The target is a chitin-binding type-2 domain-containing protein from crabs (Eubrachyura). Its site spans several strands bearing aromatic side chains and a glutamate, along with an acidic loop. The binder is a 64-residue minibinder that meets this surface with its own strands, a loop and a helix.

Target sequence: MKWSLVLAAVFLMAAPSIQDPVQCASEISSQCPPPGYEGDPVYFAVPEHCSMYCECSNGVAWQFSCPPGTLYDALSKECKFEYDVDCGARPNP

Starting binder sequence: GVEWAVPFRRDDRLYLLMRVDGDVYLYRIEGDRRTPVRPIPASMPADVTEDIVRRMRRYYKRIQ

The two are predicted to dock like this:
Amino acid sequence: MKWSLVLAAVFLMAAPSIQDPVQCASEISSQCPPPGYEGDPVYFAVPEHCSMYCECSNGVAWQFSCPPGTLYDALSKECKFEYDVDCGARPNP
Amino acid sequence: GVEWAVPFRRDDRLYLLMRVDGDVYLYRIEGDRRTPVRPIPASMPADVTEDIVRRMRRYYKRIQ
């Protein structure tokens, strides 16, 4: 019986994915203003997911998910309902 | 529950910044709809959350 292995696998898969902060790719982070920057917010699209975006803080780009039913609109730099967003080349998996 | 909520305007749009059980949300209000536009989960490092919230509050004050 693989019951104990199934429980361990499910637990491990769930634990790493639950609300852990994720940094964006290093090439996106390298575009962030350096620490000490005091200008307006800086955002980037996540090329692999229309539902995600990056926001810079102290030289690091952090990855965020738009709420379910919304996608990141790169023009307005806000999450909007899906039918209002043109993903362009970004997949919406 | 809701710990606090602050409404404000930007470009003739109504927004609501609120904290619910440690999570910070920015909503856009359009009639009776409330669209979450920037969820910041409580798991985000505190210094990152503080920087983002401070920058967002400053930005909205400057452009309204």

All structures and binding outcomes here come from computation, not experiment. Target residues are always marked as such, and all others belong to the binder.

The first variant combines p.Arg28Trp and p.Ile52Glu. Arg28, on the third strand, forms a salt bridge with target Glu78, while Ile52, in the helix, rests against target Glu55 and Phe64. The predicted outcome is a decline in binding, and no reliable pose emerges. Losing the charge pair or putting a carboxylate beside target Glu55 could each be responsible.

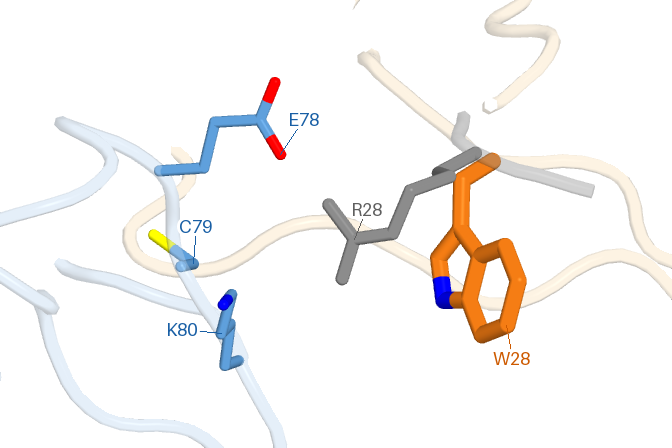
The p.Arg28Trp edit is overlaid on the earlier pose near target Glu78, Cys79 and Lys80, with the old side chain gray, the new one orange and target residues blue. The close-ups each come from a single predicted structure, whose polar contacts are dashed; the discussion ignores those that don't recur across predictions.

The edit p.Pro45Ile replaces a loop proline that lies against target Pro21 and Trp62. This variant is predicted to bind more weakly than the start, and its placement is uncertain. The rigid proline ring may shape the loop to fit this hydrophobic patch.

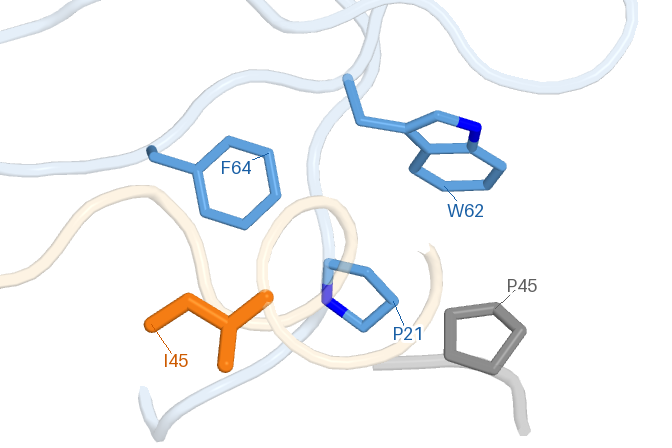
The p.Pro45Ile edit is laid onto the earlier pose beside target Pro21, Trp62 and Phe64.

On the third strand, p.Tyr25Trp enlarges a residue with no consistent target contact. Following this edit, predicted binding is enhanced. Trp25 meets target Pro67, probably because the larger indole spans a gap that tyrosine cannot. This becomes the best design so far.

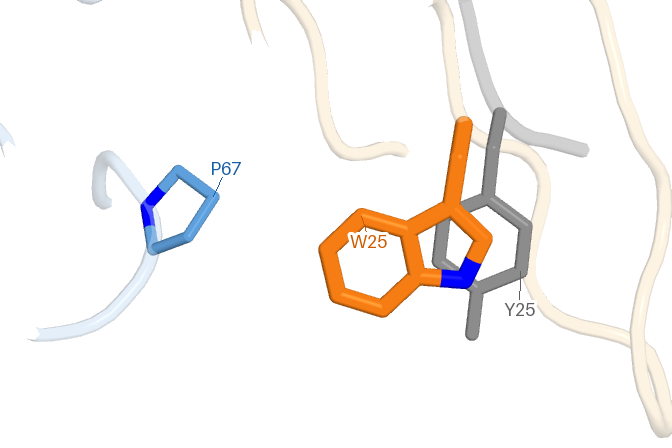
The p.Tyr25Trp edit is shown with target Pro67.

In the helix, p.Asp51Leu replaces an aspartate that hydrogen-bonds to target Ser57. The variant is computed to be strongly affinity-lowering, with no dependable pose. Leucine has a similar shape but no side-chain hydrogen bonding, which suggests that this spot needs a polar partner.

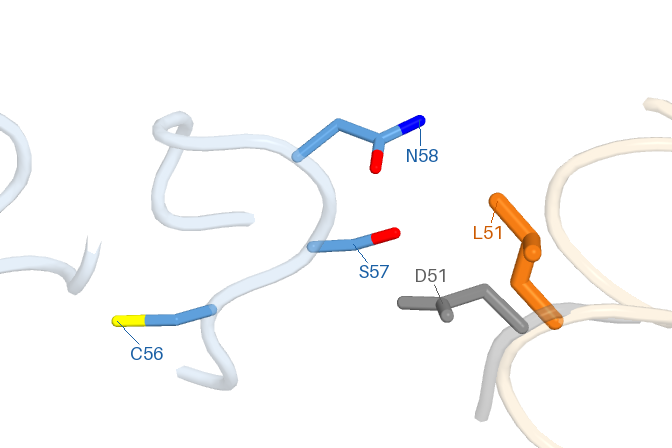
The p.Asp51Leu edit appears beside target Cys56, Ser57 and Asn58.

Further along the helix, p.Arg55Leu removes an arginine that hydrogen-bonds to the backbone of target Tyr37 and Gly39 and lies against target Tyr37, Asp40 and Pro41. The predicted outcome is essentially no change. Leu55 contacts target Tyr37 and Glu38, while Arg38 stops leaning on target Glu78. Nonpolar contact may offset the lost hydrogen bonds. A tie leaves the best design so far in place.

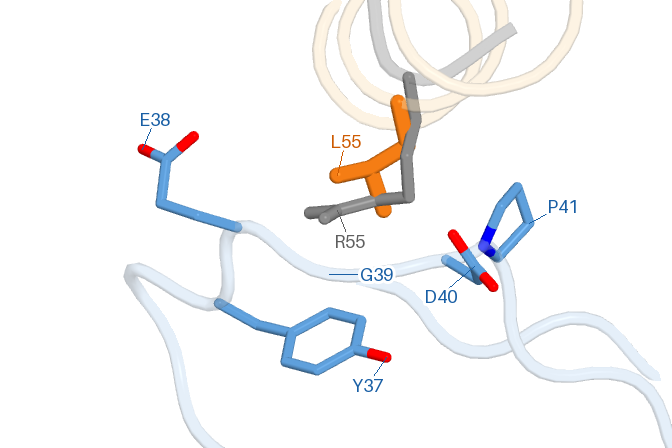
The p.Arg55Leu edit faces the target loop from Tyr37 to Pro41.

On the fourth strand, p.Arg33Leu changes a residue that touches target Phe81 and hydrogen-bonds to target Tyr83. The variant is modelled as an about equally effective binder. Leu33 holds no lasting contact, and the contact between Arg38 and target Glu78 again lapses, so these interactions seem to contribute little.

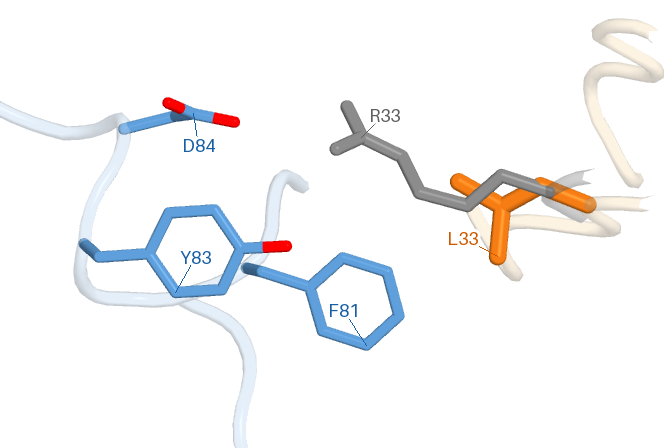
The p.Arg33Leu edit is drawn with target Phe81, Tyr83 and Asp84.

Next, p.Trp25Tyr and p.Arg55Glu replace the tryptophan on target Pro67 and the arginine on the target's acidic loop. Predicted binding is sharply reduced, and no trustworthy pose results. The reversion presumably gives back the earlier gain. Glutamate, unlike the tolerated leucine, may also be repelled by target Glu38 and Asp40, although its effect is not isolated.

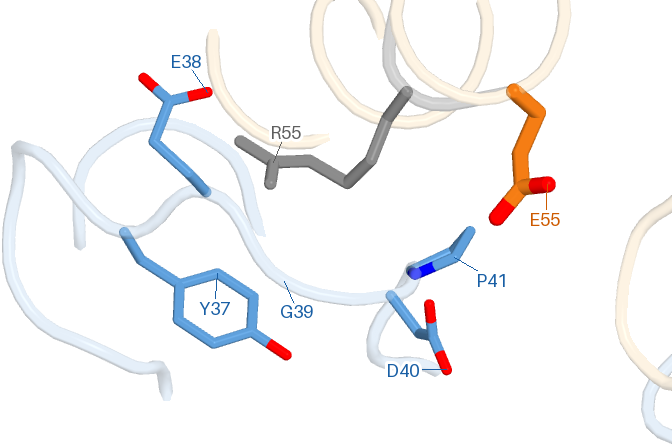
The p.Arg55Glu edit is overlaid on the earlier pose along target Tyr37 to Pro41.

The helix edit p.Arg58Met replaces an arginine that forms a salt bridge with target Glu38 and hydrogen-bonds to its backbone. It is computed to be affinity-preserving. Met58 only grazes that glutamate, and Arg38 loses its contact with target Glu78. The salt bridge may be worth little because water competes for both charges.

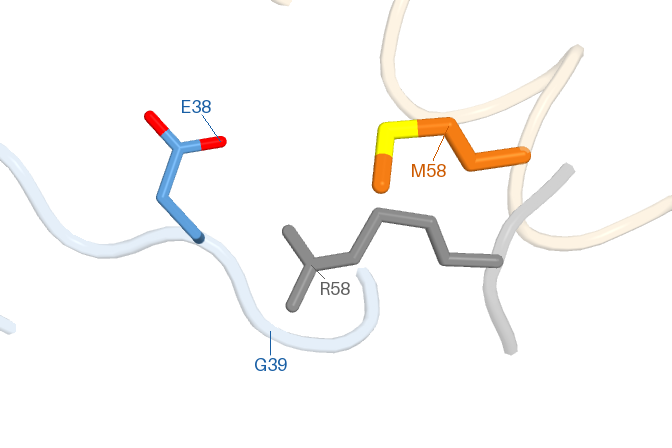
The p.Arg58Met edit is shown near target Glu38 and Gly39.

Another variant pairs p.Val37Ile with p.Arg57Leu. Val37, on the fourth strand, sits against target Glu78 and shares a backbone hydrogen bond with target Cys79, whereas Arg57 in the helix has no regular target partner. Predicted binding shows no real change. Ile37 still meets target Glu78, but the backbone bond and the Arg38 contact with that glutamate drop out, and Leu57 stays unengaged. The extra bulk apparently finds nothing new to fill.

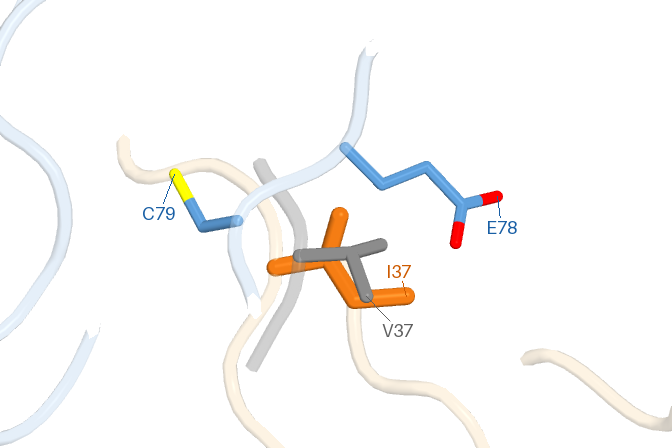
The p.Val37Ile edit appears with target Glu78 and Cys79.

On the second strand, p.Tyr15Arg replaces a tyrosine hydrogen-bonded to target Glu78. The variant is expected to bind about as well as the best design so far. Arg15 forms a salt bridge with the same glutamate, which Arg38 no longer touches. This looks like an even trade of polar interactions.

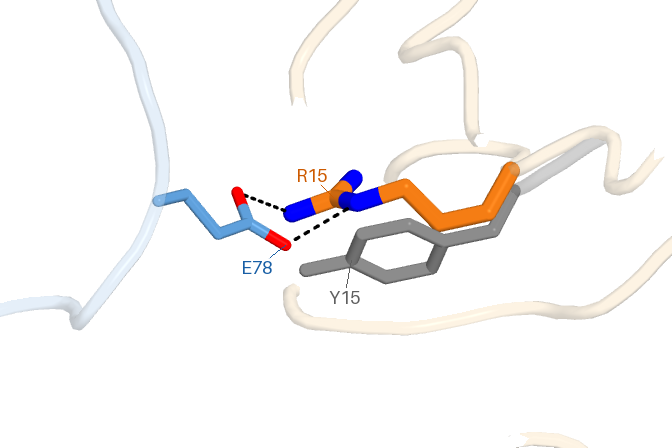
The p.Tyr15Arg edit is drawn beside target Glu78.

Together, p.Arg55Tyr and p.Arg58Asn replace the arginines that engage the target loop from Tyr37 to Pro41. Following these edits, predicted binding is reduced and the pose is unresolved. Each arginine can be replaced singly, so the cost may come from losing both charges, or from a poor fit of tyrosine or asparagine.

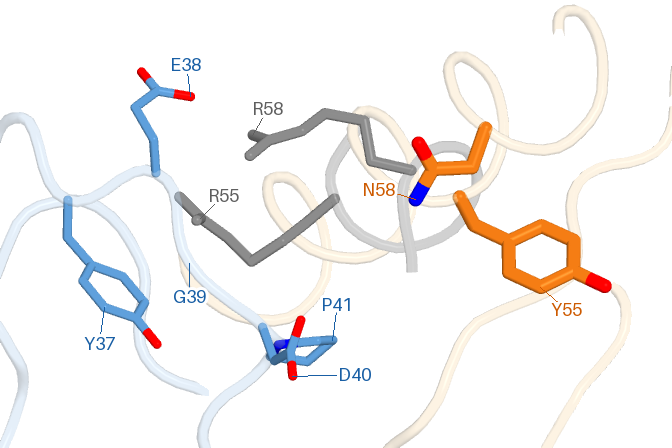
The p.Arg55Tyr and p.Arg58Asn edits are laid onto the earlier pose by target Tyr37 to Pro41.

The edits p.Pro41Met and p.Tyr59Arg change a loop proline touching target Phe64 and a helix tyrosine resting on target Asp40 and Pro41. The pair is computed to be affinity-lowering, without a reliable placement. A looser loop or the loss of the tyrosine's flat contact surface could explain this.

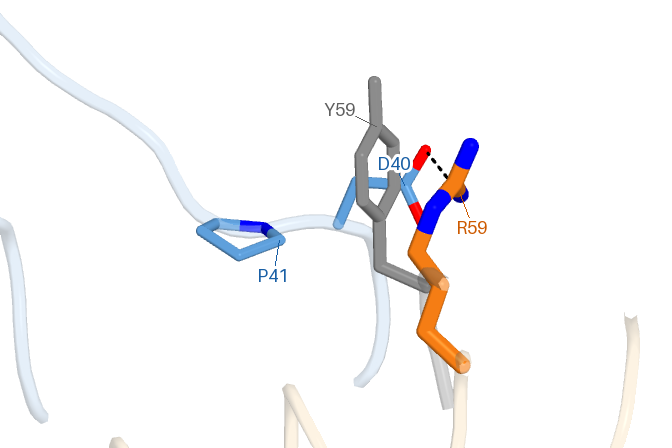
The p.Tyr59Arg edit is shown with target Asp40 and Pro41.

On the fourth strand, p.Pro39His replaces a proline that sits against target Pro67. The predicted outcome is a large improvement. His39 only brushes target Tyr53, Phe64, Ser65 and Pro67, while Pro36 gains contact with target Phe81 and Arg38 loses contact with target Glu78. These small shifts do not explain so large a gain. Possibly removing proline, which restricts the backbone and lacks an amide hydrogen, lets the strand settle better. His39 joins Trp25 in the best design so far.

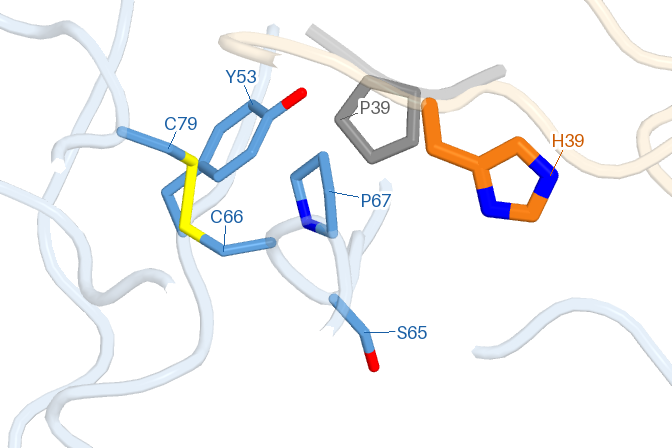
The p.Pro39His edit appears among target Tyr53, Ser65, Cys66, Pro67 and Cys79.

The next variant carries p.Arg38Phe and p.Asp51Gln. Arg38, on the fourth strand, lies against target Tyr43 and Tyr53 and hydrogen-bonds to target Tyr43 and the backbone of target Lys77; Asp51 bonds to target Ser57. The variant is predicted to be a much weaker binder. Phe38 touches both tyrosines and target Glu78 but makes no hydrogen bonds, while Gln51 bonds to target Ser57 and Asn58. Elsewhere, Arg55 trades its backbone bond with target Gly39 for one with target Cys56, Arg58 loses its salt bridge, and Pro36 leaves target Phe81. The lost Arg38 bonds or a helix displaced by the longer glutamine could each contribute.

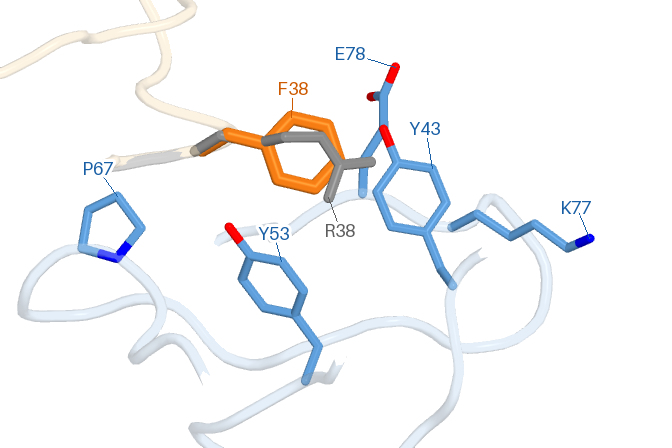
The p.Arg38Phe edit is drawn with target Tyr43, Tyr53, Pro67, Lys77 and Glu78.

The edits p.Pro7Leu, on the first strand, and p.Asp12Gly, in a loop, change residues with no persistent target contact. Predicted binding is enhanced. Neither new residue engages the target, so contacts offer no explanation. Leucine may regularize the strand, or glycine may ease a turn. Both are carried forward.

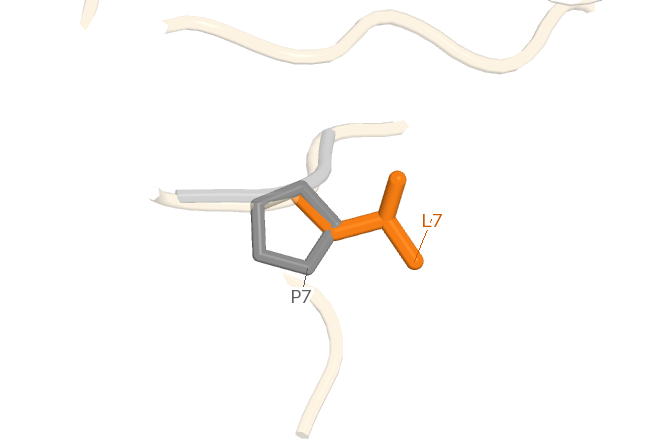
The p.Pro7Leu edit is shown with no target residue near enough to draw.

On this background, p.Arg33Leu is tried again, with Arg33 now only skimming target Phe81 and Tyr83. It is computed to preserve affinity. Leu33 keeps a faint contact with target Phe81, consistent with a peripheral role.

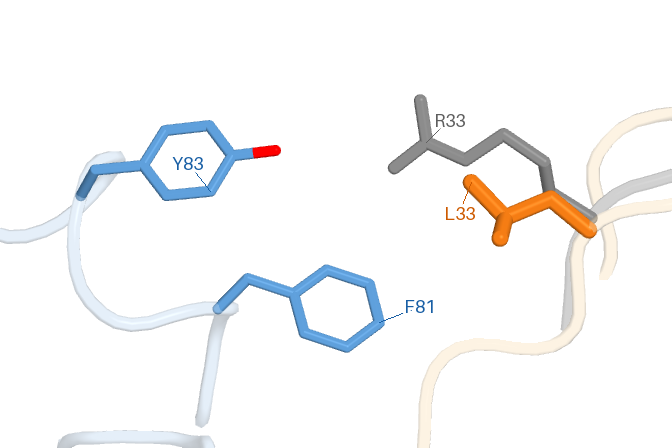
The p.Arg33Leu edit appears beside target Phe81 and Tyr83.

Another variant changes the same lightly engaged arginine with p.Arg33Glu and adds p.Arg38Gln, where Arg38 bonds to target Tyr43 and the backbone of target Lys77. The predicted outcome is a decline. Glu33 has no stable contact. Gln38 keeps the bond to target Tyr43 and touches target Tyr43 and Tyr53, but misses the backbone bond. Phe38 lacks it too, which suggests that it matters, though neither edit is tested alone.

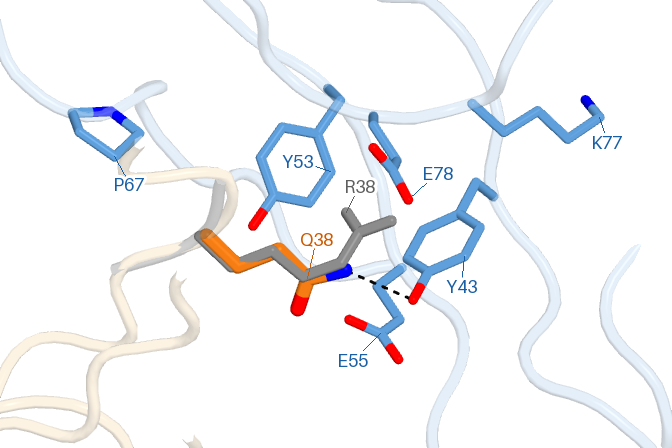
The p.Arg38Gln edit is shown among target Tyr43, Tyr53, Lys77 and Glu78.

The edit p.Tyr15Ala truncates the tyrosine that touches and hydrogen-bonds to target Glu78. The variant is modelled as a similarly effective binder. Ala15 loses the contact, but Tyr60 gains a hydrogen bond to that glutamate and may compensate.

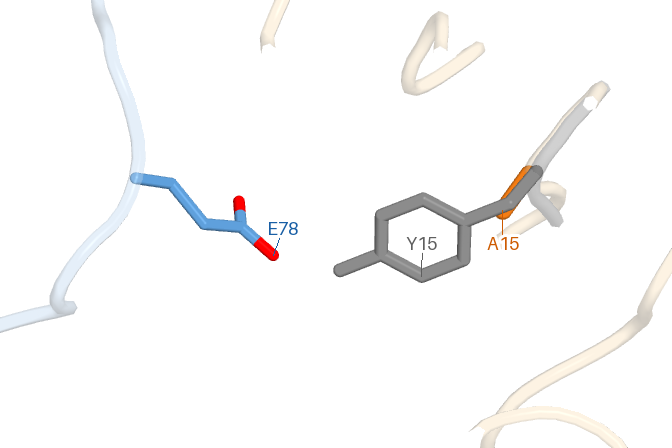
The p.Tyr15Ala edit is drawn with target Glu78.

In the helix, p.Arg58Lys replaces the arginine salt-bridged to target Glu38 with a shorter cation. Predicted binding is essentially unaltered. Lys58 scarcely reaches the glutamate, which, as with methionine, suggests that this bridge alone is dispensable.

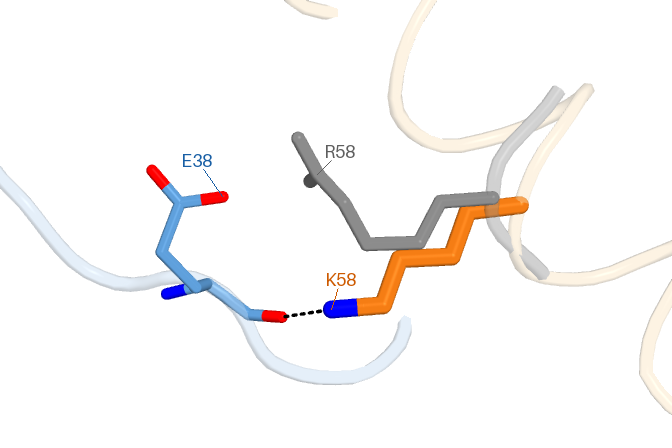
The p.Arg58Lys edit appears next to target Glu38.

The best design overall carries p.Pro7Leu, p.Asp12Gly, p.Tyr25Trp and p.Pro39His, and is predicted to bind far better than the start.

Its sequence is: GVEWAVLFRRDGRLYLLMRVDGDVWLYRIEGDRRTPVRHIPASMPADVTEDIVRRMRRYYKRIQ

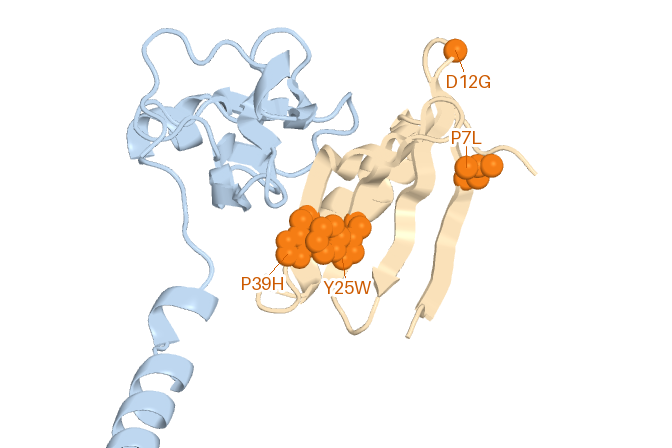
The whole final complex shows the target in pale blue and the binder in pale orange, with side chains that differ from the start as orange spheres.

Along the binder's strands, the predictions favor tryptophan at position 25 to reach target Pro67, and histidine over proline at 39. They also favor Leu7 and Gly12 as a pair, away from the interface. Arg28 against target Glu78 and Arg38 against target Tyr43 and Lys77 appear worth keeping, though the evidence comes from combined edits. The target's hydrophobic patch of Pro21, Trp62 and Phe64 is covered by nonpolar Ile40, Pro41, Met44, Pro45, Val48 and Ile52, of which only Pro45 is tested alone.

In the helix, the predictions favor aspartate at 51 for target Ser57 and, less certainly, Tyr59 and at least one arginine at 55 or 58 facing the acidic loop. Positions 15, 33 and 58 tolerate the single edits tried, and 55 accepts leucine. The predictions argue against leucine at 51 and isoleucine at 45 and, more tentatively, against acidic side chains at 52 or 55, where the target already presents negative charge.